# Fitting a nanobody to PDI3

A phenylalanine in a surface loop, with an aromatic ring available for burial, marks this site on the protein disulfide isomerase PDI3 from Hexamita inflata. The binder is a 122-residue nanobody. All structures and binding effects here are computed estimates, untested by experiment.

Target sequence: MIALVVSFSQVLDVTNNLGQEIKKNKYILVNYCDTKNKFCNILKPKYDELAVQMESSQFVIAFIDCSLNKDSCKNNEVNNYPTLNLYISGKLVEEYNFGPKEVVDIKKWLQAWDGKEL

Starting nanobody: QVQLQESGGGLVQAGGSLRLSCAASGNTRNILAMGWYRQAPGKEREFVASIYNNGITFYADSVKGRFTISRDNAKNTVYLQMNSLKPEDTAVYYCAVPLLRPSGSPKNNIYWGQGTQVTVSS

Residues are numbered sequentially along each chain, not by an antibody scheme. Substitutions are always in the binder, and each design is built on and compared with the incumbent, the best design so far.

## Design 1: A96K

Q: Does A96K bring about stronger predicted binding than the starting nanobody's?

A: No, predicted binding weakens. Binder A96, at the base of CDR3, rests against the ring of target F98. With lysine there, the complex has no reliable placement. A long, charged side chain probably fits poorly where a methyl group meets the ring.

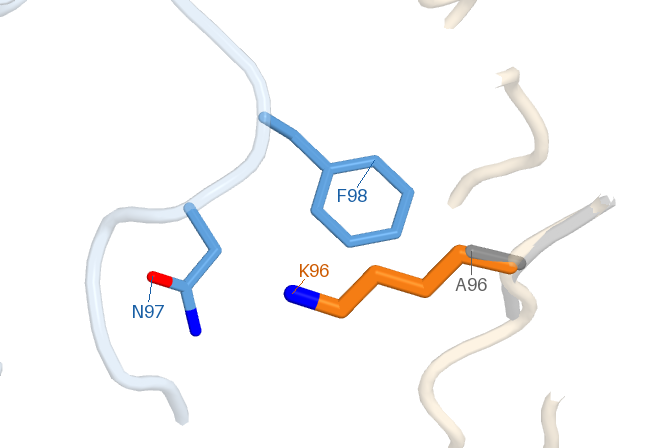
A96K laid onto the incumbent's pose near target N97 and F98, with the old side chain gray, the new one orange and target residues blue. These views use one predicted model apiece and draw its polar contacts as dashes; the description keeps to bonds found in a majority of the models.

## Design 2: F58Y

Q: What does F58Y do to predicted affinity for the target?

A: It reduces it. Binder F58, in CDR2, lies against target G99, D105, K108 and W109, where a loop meets a helix. Tyrosine adds only a hydroxyl, yet the binding mode becomes uncertain. The ring's tip may have no room for a polar addition.

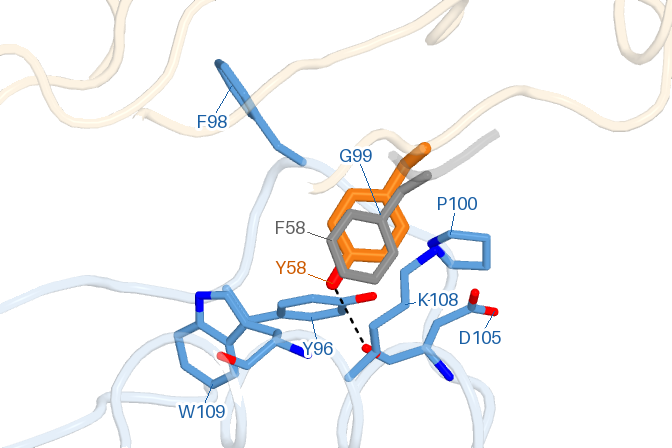
F58Y with target G99, D105, K108 and W109.

## Design 3: Y52F

Q: Is Y52F an upgrade?

A: No, it is a predicted downgrade. Binder Y52, in CDR2, hydrogen-bonds to target E94 and W109 while leaning on W109 and A112. Phenylalanine keeps the ring but drops the hydroxyl, and no dependable pose emerges. The hydroxyl's hydrogen bonding therefore seems important.

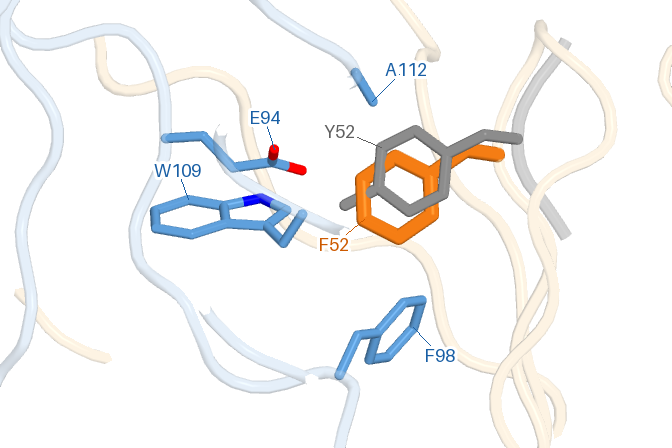
Y52F with target E94, F98, W109 and A112.

## Design 4: Y52W

Q: Does the Y52W variant gain or lose affinity for the target?

A: It loses predicted affinity, and its placement is doubtful. Tryptophan can donate a hydrogen bond, but from a different spot on a bulkier ring. Together with Y52F, this suggests that target E94 and W109 need a polar group just where tyrosine puts it.

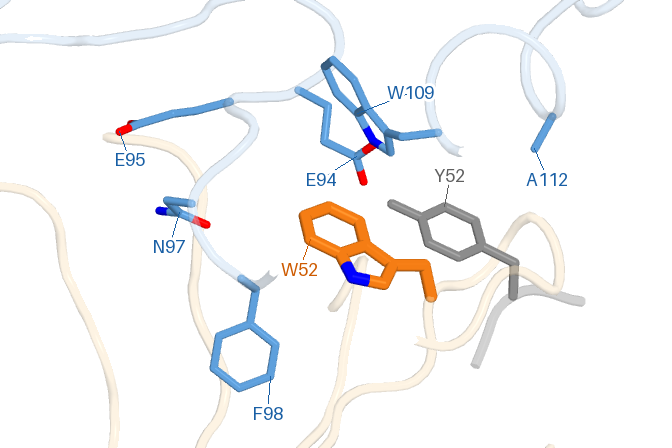
Y52W with target E94, F98, W109 and A112.

## Design 5: F58N

Q: Would F58N make this nanobody worse or better at binding?

A: Worse, by prediction, and the pose is again unsettled. Small, polar asparagine cannot reproduce the broad face that phenylalanine presents to target W109 and the aliphatic stem of K108. Since tyrosine also fares poorly, this spot appears to prefer a wholly nonpolar ring.

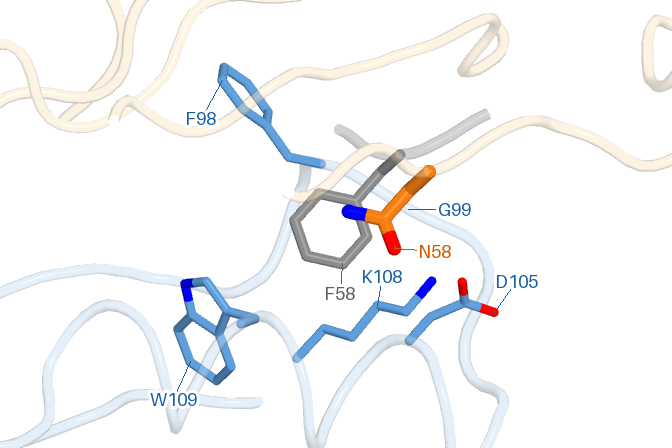
F58N with target G99, D105, K108 and W109.

## Design 6: A96L+K107V

Q: Does A96L+K107V bind more strongly than the incumbent?

A: No, modelled binding weakens, with no trustworthy pose. Leucine adds bulk beside target F98, while valine replaces a CDR3 lysine that only grazes target E77, E95 and nearby polar residues. Crowding at binder position 96 would agree with A96K, but the two substitutions cannot be separated here.

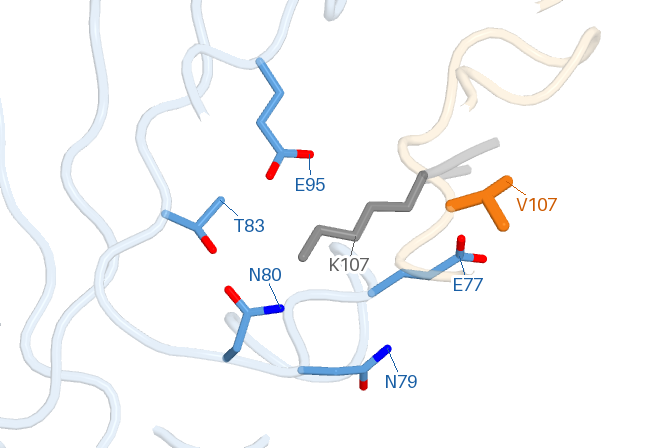
K107V with target E77, N79, N80, T83 and E95.

## Design 7: P106T

Q: What does P106T do to affinity?

A: It raises predicted affinity greatly, and this design becomes the incumbent. The contacts do not explain why. At this CDR3 position, both proline and threonine merely brush target E77. Meanwhile, binder Y52 loses its hydrogen bond to target W109, and binder L100 leaves target W113. Possibly, removing proline's backbone constraint lets the loop settle better.

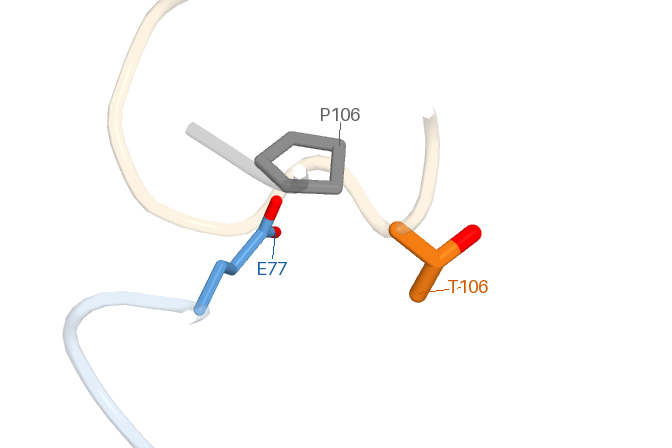
P106T near target E77, with the earlier binder laid onto the new pose.

## Design 8: A96Q

Q: Is A96Q an upgrade?

A: No, it is a large predicted downgrade, with no credible placement. Glutamine is uncharged, so charge alone cannot account for the trouble at binder position 96. Lysine, leucine and glutamine are all larger than alanine, which points to limited space beside target F98.

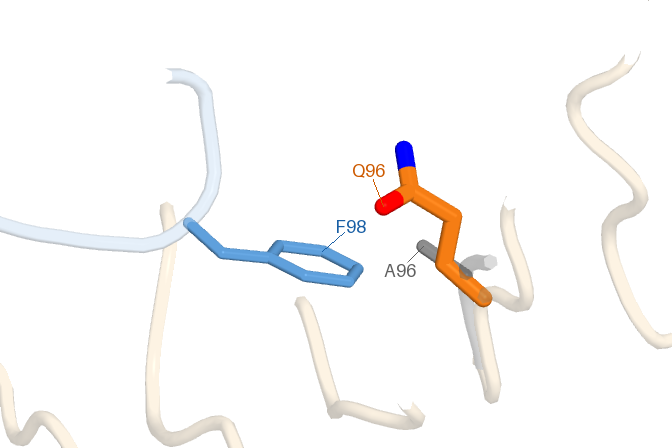
A96Q with target F98.

## Design 9: P98K

Q: Does the P98K variant gain or lose affinity?

A: It gains predicted affinity and takes over as incumbent, retaining P106T. Binder P98, in CDR3, lies against target F98. Lysine preserves that contact, also lies along target E94 and forms a salt bridge with it. It adds hydrogen bonds to target N97 and the backbone of target E95. A nonpolar stem with a charged tip seems well suited to a ring bordered by acidic residues.

Elsewhere, binder A33 meets target F98, binder R101 pairs with target E95, and binder G104 makes a backbone hydrogen bond with target L92. Binder Y52 and F58 lose their packing against target E94 and G99, respectively.

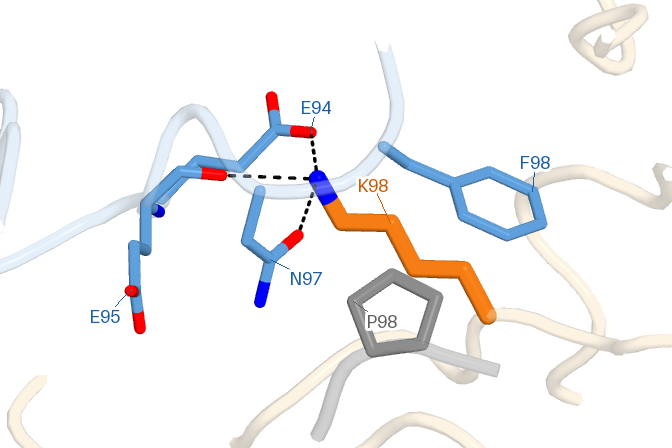
P98K with target E94, E95, N97 and F98.

## Design 10: G35Y

Q: Would G35Y make binding worse or better?

A: Much worse, as modelled. Binder G35, at the end of CDR1, makes only glancing contact with target F98. With tyrosine, no convincing pose is found. Glycine's lack of a side chain probably leaves space that the target's ring needs.

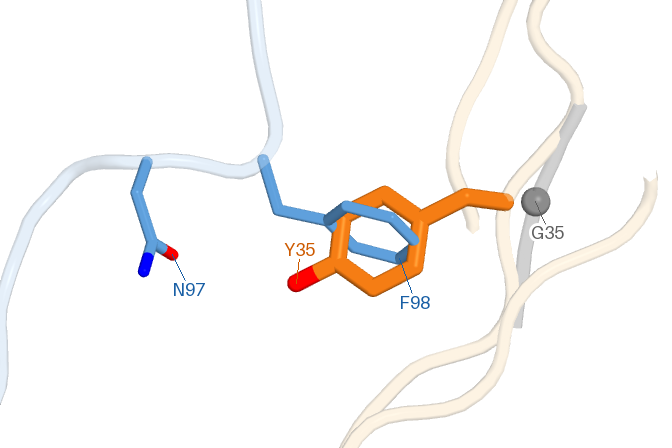
G35Y laid onto the incumbent's pose near target N97 and F98.

## Design 11: Y59M

Q: Does Y59M strengthen binding over the incumbent's?

A: No, predicted binding is about the same, and the incumbent stays. Tyrosine and methionine at this CDR2 position both just skim target P100. Unlike its neighbour F58, this binder side chain seems to contribute little to the interface.

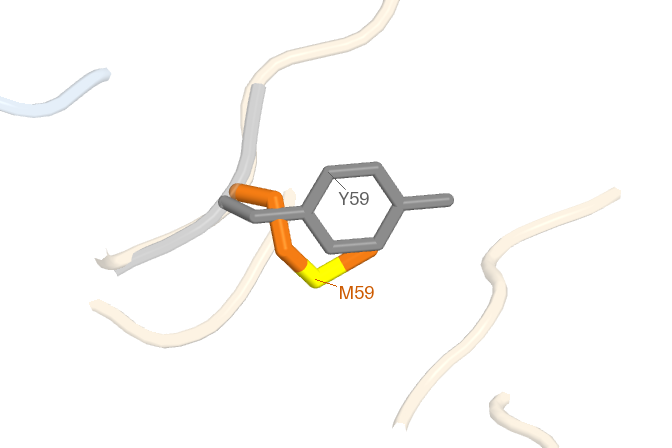
Y59M, with no target residue close enough to be drawn.

## Design 12: L32I+A33T

Q: What does L32I+A33T do to affinity?

A: It leaves predicted affinity about where it is, so neither CDR1 substitution is kept. Isoleucine, like leucine, hardly reaches target E94, and threonine contacts target F98 as alanine does. Binder Y52 and F58 regain their packing with target E94 and G99, while binder R101 trades its salt bridge to target E95 for contact with target L92. These changes may offset one another, or simply matter little.

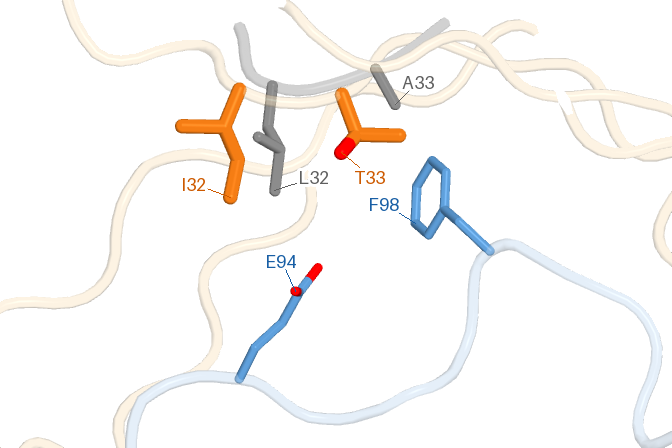
L32I+A33T with target E94 and F98.

## Design 13: F58M+K98L

Q: Is F58M+K98L an upgrade?

A: No, it is a steep predicted downgrade. Methionine keeps target K108 and W109 and picks up Y96, but gives up P100 and D105. Leucine still lies against target E94 and F98, but cannot make lysine's salt bridge or hydrogen bonds. The backbone bond between binder G104 and target L92 also goes. New packing by binder I56 and R101 evidently does not compensate. Either substitution, or both, could be responsible.

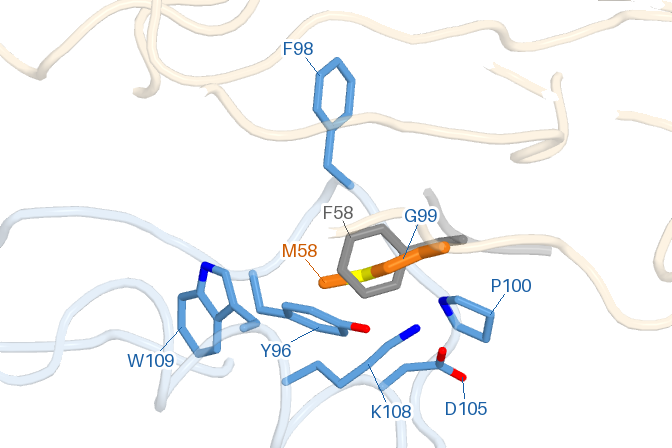
F58M with target Y96, P100, D105, K108 and W109.

## Design 14: R101P+I110T

Q: Does the R101P+I110T variant gain or lose affinity?

A: It gains predicted affinity, and both CDR3 substitutions join the incumbent. Proline gives up arginine's salt bridge with target E95 and nestles against target L92 and V93, a nonpolar stretch of strand that plausibly suits its ring. Threonine retains isoleucine's contact with target F98 but not with N97.

Binder Y52 and F58 recover their packing with target E94 and G99. Binder G104 loses its backbone bond to target L92, and binder T106 loses packing against target E77. Neither substitution is tested alone, so the credit belongs to the pair.

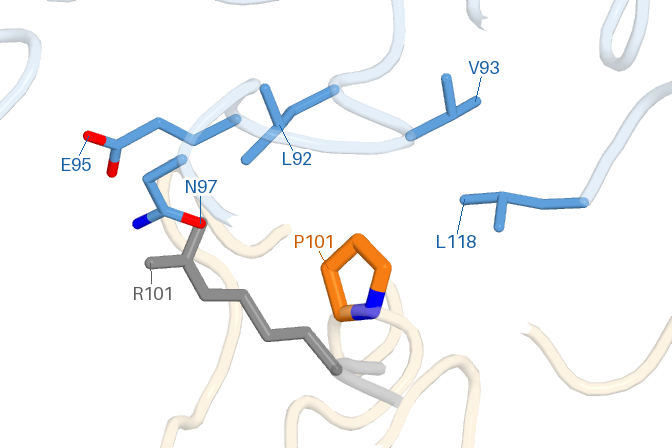
R101P with target L92, V93 and E95.

## Design 15: F58I

Q: Would F58I make this binder worse or better?

A: Much worse, in predicted binding. Isoleucine still reaches target D105 and W109, but loses G99, P100 and K108. Being hydrophobic is apparently not enough. Across all the variants at binder position 58, the likely requirement is a flat, nonpolar ring that spans the target's loop and helix.

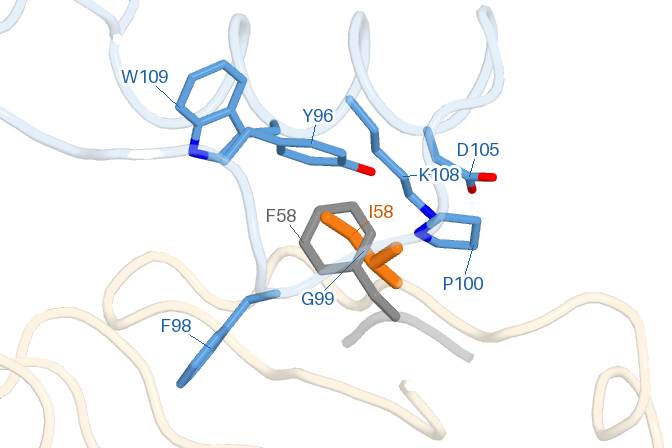
F58I with target G99, P100, D105, K108 and W109.

## Design 16: G35P+N54V

Q: Does G35P+N54V bring about stronger binding than the incumbent's?

A: No, predicted binding weakens sharply, and the nanobody shifts on the target. Proline makes no consistent target contact where glycine grazes target F98. In CDR2, valine meets target K116, whereas asparagine only skirts target A112.

Binder L32 and A33 lose their packing with target E94 and F98, and binder Y37 moves its hydrogen bond from the backbone of target N97 to the side chain. Binder I56 and F58 gain contacts with target A112 and F98. Given G35Y, losing the glycine is a plausible cause, though N54V may contribute.

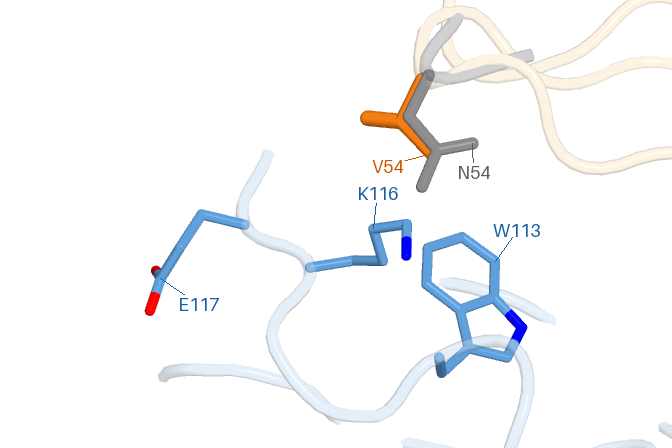
N54V near target W113, K116 and E117, with the earlier binder laid onto the new pose.

## What this target wants from a binder

The best design overall is design 14, carrying P98K+R101P+P106T+I110T. It is predicted to bind far better than the start, with a well-determined modelled interface.

Final nanobody: QVQLQESGGGLVQAGGSLRLSCAASGNTRNILAMGWYRQAPGKEREFVASIYNNGITFYADSVKGRFTISRDNAKNTVYLQMNSLKPEDTAVYYCAVKLLPPSGSTKNNTYWGQGTQVTVSS

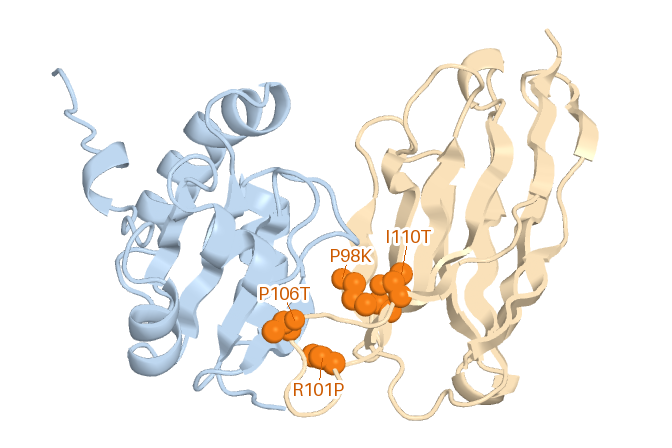
The final complex, with the target pale blue, the binder pale orange and side chains that differ from the start as orange spheres.

The predictions favor enclosing target F98 without crowding it. Binder A33, Y37, F47, S50, Y52, A96, K98 and T110 surround the ring, with Y37 and S50 also hydrogen-bonding to the target loop's backbone. Binder positions 35 and 96 do best as glycine and alanine.

In CDR2, they favor tyrosine at 52, whose hydroxyl reaches target E94, and phenylalanine at 58, spanning target G99, P100, D105, K108 and W109. In CDR3, they favor lysine at 98 for target E94, E95 and N97, and threonine at 106, which in the final model touches target N76 and hydrogen-bonds to E77. Binder P101, against target L92 and V93, is favored together with T110. Binder positions 32, 33 and 59 tolerate the changes tried.

The predictions argue against enlarging binder positions 35 or 96, removing the tyrosine hydroxyl at 52, or replacing the phenylalanine at 58, even with a close chemical relative.